# Swapping residues in a nanobody against a YcgL domain protein

The target is YcgL domain-containing protein KDI52_06565 from a Xanthomonadales bacterium.

Target sequence, possibly a single domain: MICQVYRSDTKEGLYLYLSDNEQIEDLQPELLKLIGKYTHVMELDLNSRSQLAQADIEKVKQSLSENGYYLQFPPDPVKNVLKYT

Starting nanobody, numbered sequentially: QVKLEESGGGLVQAGGSLRLSCAASERLKFLSFIAWFRQAPGAEREFVAVIFNGSVWDYYADSVKGRFTISRDNAKVTVYLQMNNLKREDTAVYFCAVIELRFRGDTETPYDYWGQGTQVTVSS

The two are predicted to dock like this:
Amino acid sequence: MICQVYRSDTKEGLYLYLSDNEQIEDLQPELLKLIGKYTHVMELDLNSRSQLAQADIEKVKQSLSENGYYLQFPPDPVKNVLKYT
Amino acid sequence: QVKLEESGGGLVQAGGSLRLSCAASERLKFLSFIAWFRQAPGAEREFVAVIFNGSVWDYYADSVKGRFTISRDNAKVTVYLQMNNLKREDTAVYFCAVIELRFRGDTETPYDYWGQGTQVTVSS
Repeated sequence: MICQVYRSDTKEGLYLYLSDNEQIEDLQPELLKLIGKYTHVMELDLNSRSQLAQADIEKVKQSLSENGYYLQFPPDPVKNVLKYT
Repeated sequence: QVKLEESGGGLVQAGGSLRLSCAASERLKFLSFIAWFRQAPGAEREFVAVIFNGSVWDYYADSVKGRFTISRDNAKVTVYLQMNNLKREDTAVYFCAVIELRFRGDTETPYDYWGQGTQVTVSS
């Protein structure tokens, strides 16, 4: 299973895994707004490597199959997103 | 305004299980996190688990990893916390929270909504 990996340039630690048969421009507008500016990082074969230290490879495969993409947030989004006082 | 109602708390013996529910009064926005927090008497509120409404991504506090599972129904109005192998230190009031990410231009602003909490008591 081949995917294309993009990094958000505006949200540190946010990565997009995109199915190889999908175009990033065709993603939902809300998703593109969340990602902001982005840079292509690599092409990844999920079957030949399991070096996804911050992502569960089986969740990535499932999301690519079902939705065409997978979003990976930083390991501790609570500090950055749930700051609420 | 979204209203949240927790349920499923109660008294359970150590090693037992409970399933908490968080019902939202309306469908949650795509750019939302749904989280569980807990607060024991005399302690600060602590993070338990979170799921992102827009994808399958989730994250757990180290203290509950492997024992608790966060999930949601396909209608996207109820979030669950399955708690297994409960311990005395899991005794707390558990709160559901929704954090909506809203944009003003390129500026992202979180808005949070909280339930009233449900008591979980783990006995020996």

Every structure and change in binding described here is a computed prediction, not a measurement.

## Trial 1: F to W at position 33, Y to I at position 59

Binder F33 rests against target F73 and V81. Binder Y59 touches target P75 and P77 and hydrogen-bonds to the P75 backbone. How do a larger ring and a branched chain fare?

Result: The pair ranks lower. No reliable binding pose emerges, so neither swap can be singled out.

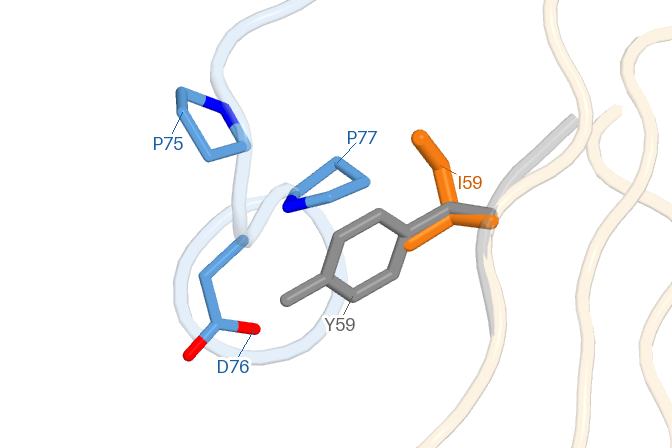
Y to I at position 59, overlaid on the earlier pose, with the old side chain gray, the new orange, and target P75, D76 and P77 blue. In every panel, a dashed line is a polar contact in that particular model; the discussion ignores those that don't recur across predictions.

## Trial 2: F to S at position 52

In the binder's CDR2 loop, F52 lies against target L71 and F73. What does a small, polar serine do here?

Result: Predicted binding is much weaker, and the pose is uncertain. This hydrophobic patch probably needs the cover the ring provides.

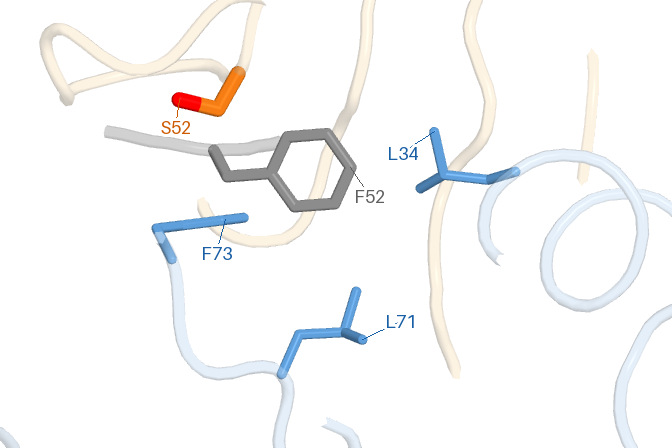
F to S at position 52, near target L34, L71 and F73.

## Trial 3: G to A at position 54

Binder G54, also in CDR2, hydrogen-bonds through its backbone to target Y69. Does an added methyl group matter?

Result: The swap is predicted to be advantageous and joins the incumbent, the best design so far. The bond persists, binder S55 gains one to the target L71 backbone, and binder F47 meets target P77. Alanine may steady the loop.

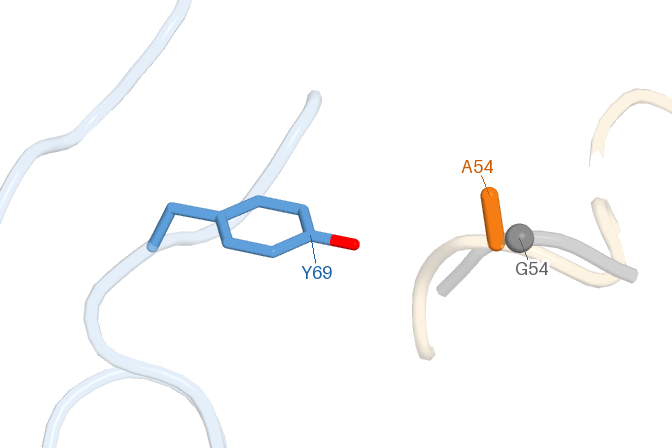
G to A at position 54, beside target Y69.

## Trial 4: F to W at position 30, F to N at position 103

Binder F30 in CDR1 touches target Q28, and binder F103 in CDR3 touches target K33 and L34. What if one grows and the other turns polar?

Result: The variant is inferior by the score. Tryptophan meets target E30 instead, asparagine keeps only K33, and binder S55 loses its hydrogen bond. Binder F52 also leaves target L34, so uncovering that leucine may contribute.

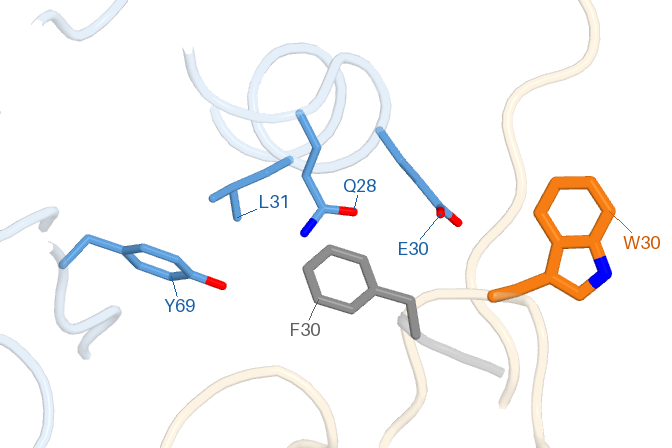
F to W at position 30, near target Q28, E30, L31 and Y69.

## Trial 5: W to H at position 57

Binder W57 in CDR2 leans on target Y70 and F73. How does a smaller, more polar ring compare?

Result: It ranks lower. Histidine keeps both partners and hydrogen-bonds to the target L71 backbone, but binder F47, F52 and S55 lose contacts. Tryptophan's bulk may help seat the surrounding surface.

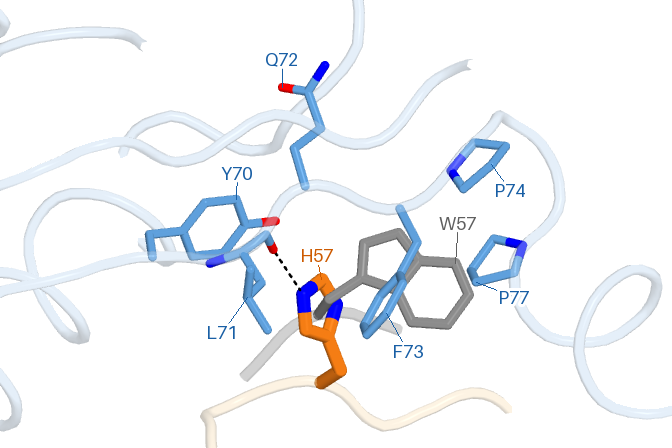
W to H at position 57, with target Y70, L71 and F73.

## Trial 6: L to N at position 31, I to M at position 99

Binder L31 in CDR1 contacts target E30 and L34, while binder I99 in CDR3 grazes target L82 and Y84. Do an amide and a flexible methionine suit these spots?

Result: Together they are predicted to be very damaging, leaving no dependable pose. Losing leucine's hydrophobic contact is one possible cause.

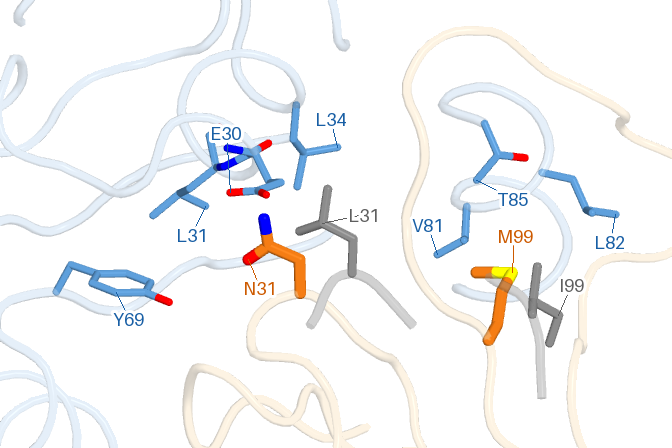
L to N at position 31 and I to M at position 99, with target E30, L34 and L82.

## Trial 7: L to N at position 31, A to L at position 54

Binder L31 touches target E30 and L34, and the backbone of binder A54 bonds to target Y69. What happens when asparagine comes with a bulkier position 54?

Result: The design ranks far lower and cannot be placed with confidence. The recurring asparagine is a suspect, though it is never tested alone.

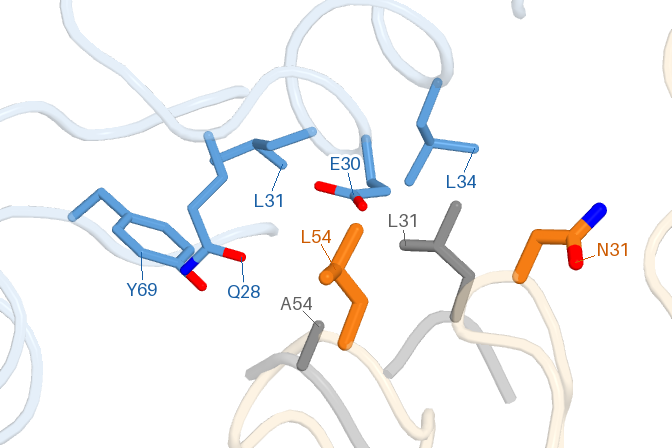
L to N at position 31 and A to L at position 54, with target E30, L34 and Y69.

## Trial 8: L to F at position 31, F to W at position 33

Binder L31 meets target E30 and L34, and binder F33 meets target F73, V81 and L82. What comes of enlarging both?

Result: Predicted binding is far weaker, with the pose unresolved. Both residues remain hydrophobic, so crowding is a plausible explanation.

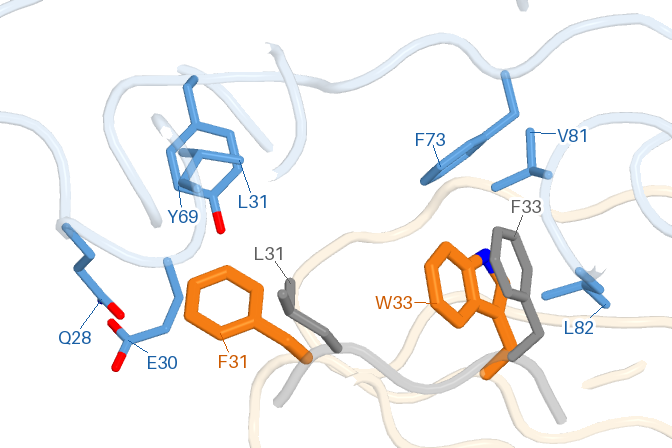
L to F at position 31 and F to W at position 33, with target E30, F73, V81 and L82.

## Trial 9: A to G at position 54, Y to D at position 111

Binder A54 bonds to target Y69, while binder Y111 in CDR3 has no consistent partner. How does restoring glycine while adding an acid play out?

Result: The pair is predicted to be tolerated, ranking about level, and the incumbent stays. Glycine keeps the bond and aspartate finds no steady contact, while binder F52 and S55 each lose one. The contacts do not explain the tie.

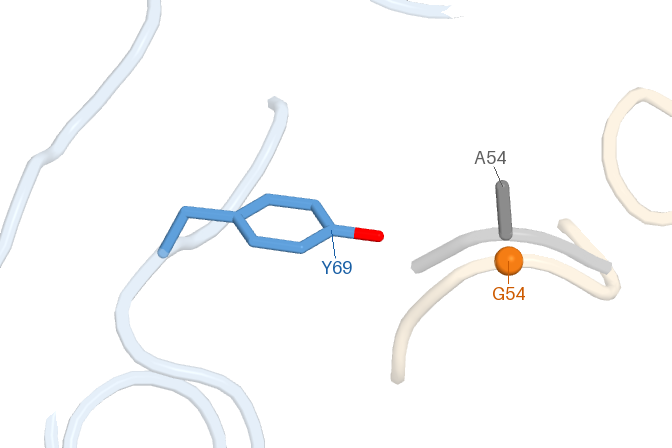
A to G at position 54, beside target Y69.

## Trial 10: V to W at position 56, W to M at position 57

Binder V56 contacts target K59 and Y70, and binder W57 contacts target Y70 and F73. Can the large ring move one place along CDR2?

Result: This arrangement is far inferior by the score and yields no trustworthy pose. Adjacent side chains point different ways, so the new ring may not replace the old.

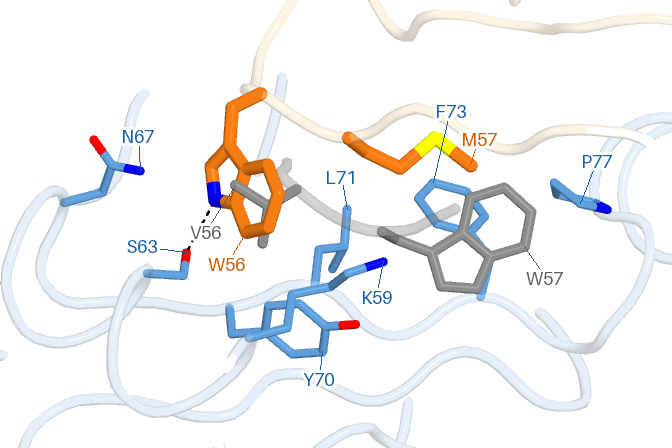
V to W at position 56 and W to M at position 57, with target K59, Y70 and F73.

## Trial 11: K to R at position 29, D to T at position 112

Binder K29 in CDR1 makes no lasting contact, and binder D112 in CDR3 only brushes target Y84. Do swaps at these margins count?

Result: Predicted binding is stronger, and both enter the incumbent. Arginine forms a salt bridge with target E30, threonine hydrogen-bonds to the target Y84 backbone, and binder F37 meets target L82. Either swap, or both, could be responsible.

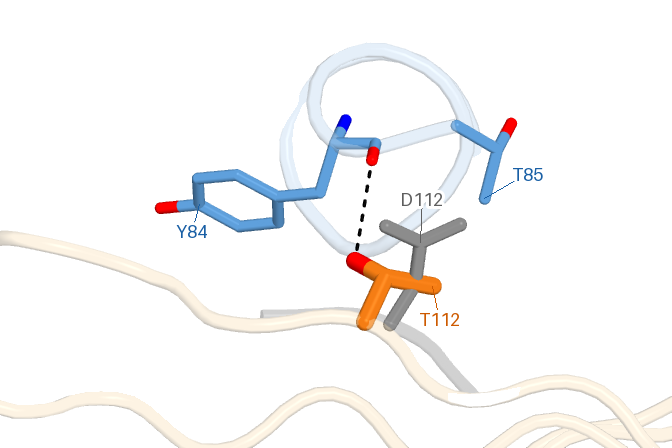
D to T at position 112, near target Y84 and T85.

## Trial 12: F to H at position 33

In the incumbent, F33 rests on target F73. How does histidine serve there?

Result: The swap is predicted to be damaging. Histidine nevertheless touches target F73 and V81, and binder T112 reaches target T85. A polar ring probably suits this oily patch less well.

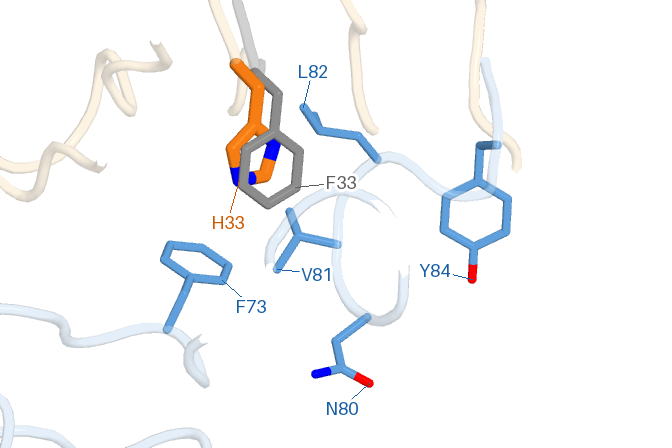
F to H at position 33, near target F73, V81 and L82.

## Trial 13: F to V at position 103

Binder F103 lies against target K33 and L34. What does a smaller hydrophobic residue change?

Result: The variant ranks far lower. Valine keeps both partners and binder V56 gains target S63, but binder G105 loses its backbone hydrogen bond to target K33. The ring may support CDR3 in this particular pose.

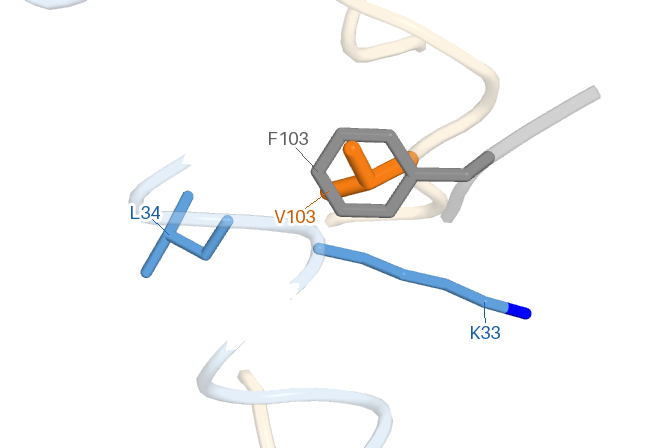
F to V at position 103, beside target K33 and L34.

## Trial 14: F to G at position 33

Binder F33 sits ring against ring with target F73. What if its side chain goes altogether?

Result: Predicted binding is much weaker, and no convincing pose remains. Glycine probably leaves a gap and loosens the backbone.

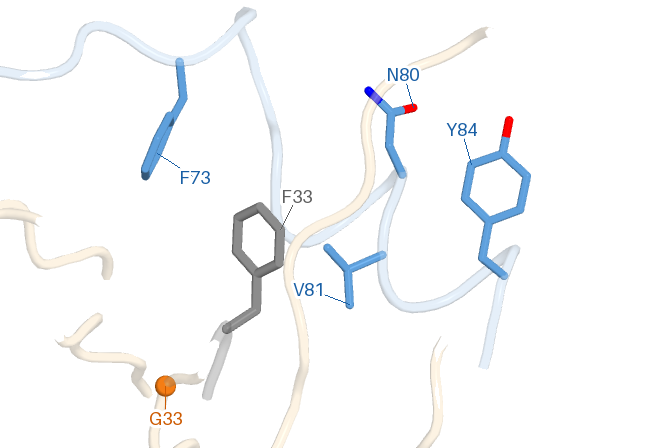
F to G at position 33, near target F73 and V81.

## Trial 15: Y to R at position 59

Binder Y59 in CDR2 lies on target P75 and P77, bonding to the P75 backbone. How does a long, positive side chain do?

Result: It is far inferior by the score. Arginine bonds to the target Q54 backbone instead and leaves both prolines, while binder F47 loses target P77. Prolines often pair well with aromatic faces, which may explain the preference.

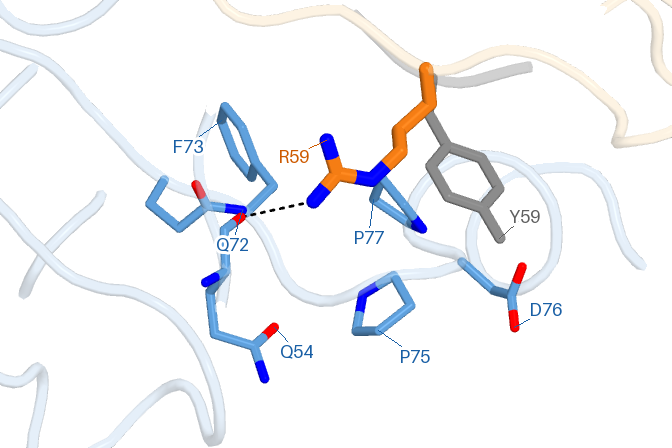
Y to R at position 59, with target Q54, P75 and P77.

## Trial 16: F to N at position 30, E to R at position 108

Binder F30 touches target Q28. Binder E108 in CDR3 forms a salt bridge with target K11 and a hydrogen bond with target Y84. What follows from an amide and a reversed charge?

Result: The combination is predicted to be highly damaging, with its pose in doubt. Arginine may repel target K11, though the missing ring could also matter.

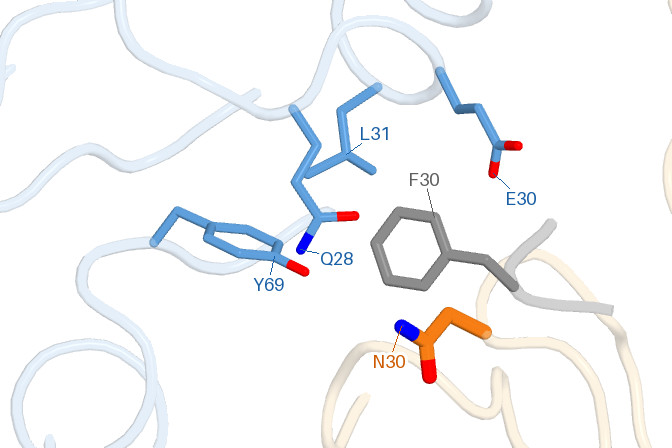
F to N at position 30, near target Q28, E30 and L31.

## Trial 17: A to W at position 54, E to M at position 108

Binder A54 bonds to target Y69, and binder E108 to target K11 and Y84. Is more hydrophobic surface useful here?

Result: The design ranks much lower. The tryptophan's backbone bonds to target N67 instead, and methionine touches target L34 and Y84. Binder F37, F52 and W57 lose contacts. A displaced CDR2 and the lost salt bridge are both plausible causes.

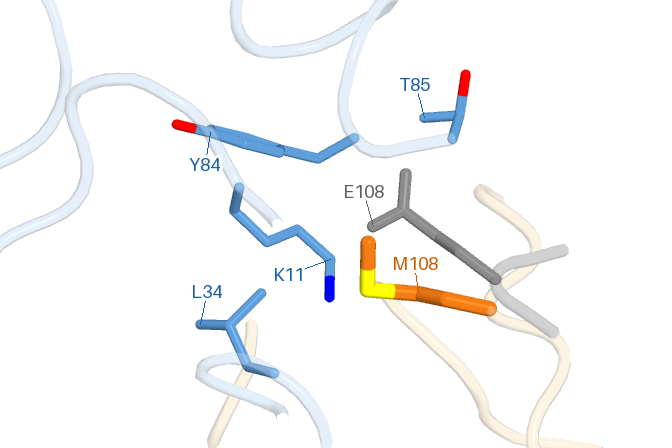
E to M at position 108, with target K11, L34 and Y84.

## Trial 18: F to L at position 33, Y to R at position 59

Binder F33 contacts target F73, and binder Y59 contacts target P75 and P77. Does arginine behave differently alongside leucine?

Result: Predicted binding is far weaker. Leucine and binder L101 touch target F73, while arginine bonds to target Q54 and touches P77. Arginine alone is similarly costly, so leucine's effect is unclear.

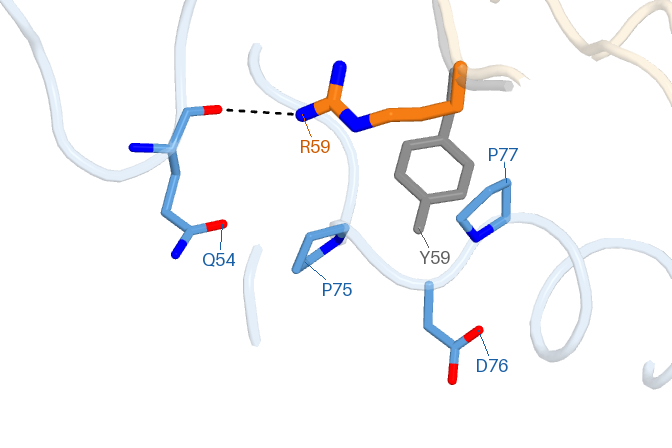
Y to R at position 59, near target Q54, P75, D76 and P77.

## Trial 19: S to M at position 55, F to V at position 103

Binder S55 in CDR2 hydrogen-bonds to the target L71 backbone, and binder F103 touches target K33 and L34. How do methionine and valine fare together?

Result: The pair ranks higher and enters the incumbent. The pose shifts, with methionine spanning target Y69, Y70, L71 and F73, and valine keeping K33 and L34. Binder F30 and F33 gain contacts, while F37, F47 and F52 lose some. Since valine alone ranks far lower, methionine makes the difference, probably by covering this hydrophobic stretch.

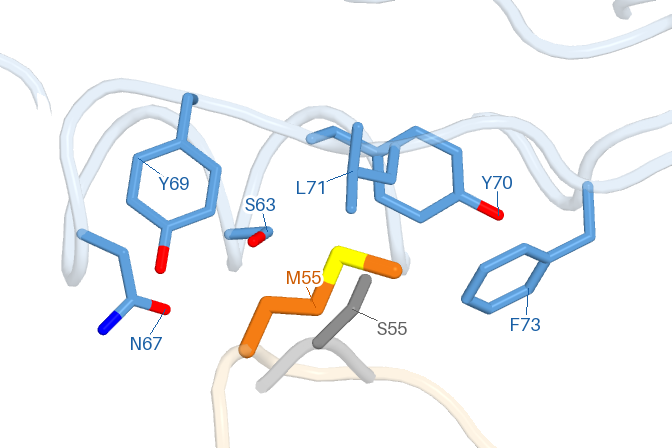
S to M at position 55, with target Y69, Y70, L71 and F73.

## The final design and what this target wants

The best design overall ranks far higher than the start. It carries K to R at position 29, G to A at 54, S to M at 55, F to V at 103 and D to T at 112.

Final sequence: QVKLEESGGGLVQAGGSLRLSCAASERLRFLSFIAWFRQAPGAEREFVAVIFNAMVWDYYADSVKGRFTISRDNAKVTVYLQMNNLKREDTAVYFCAVIELRVRGDTETPYTYWGQGTQVTVSS

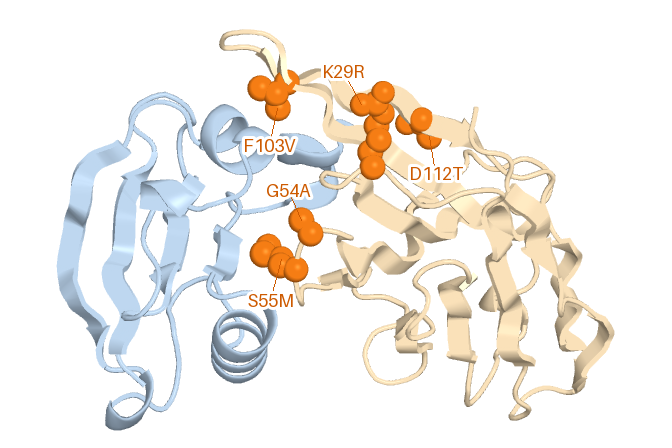
The final complex, with the target pale blue, the binder pale orange, and side chains that differ from the start as orange spheres.

The predictions favor hydrophobic cover from target Y69 to F73, supplied by binder F33, F52, M55 and W57. They also favor an aromatic binder Y59 against target P77, and a small residue at binder position 54 whose backbone bonds to target Y69.

Paired swaps suggest, less firmly, keeping binder F30 and L31 against the target surface from Q28 to L34, and an acidic binder E108 near target K11. Binder R29 and T112 are favored together, although their new bonds are absent from the final model.

The predictions argue against polar replacements at binder positions 33, 52 and 57, arginine at 59, and valine at 103 unless methionine occupies 55.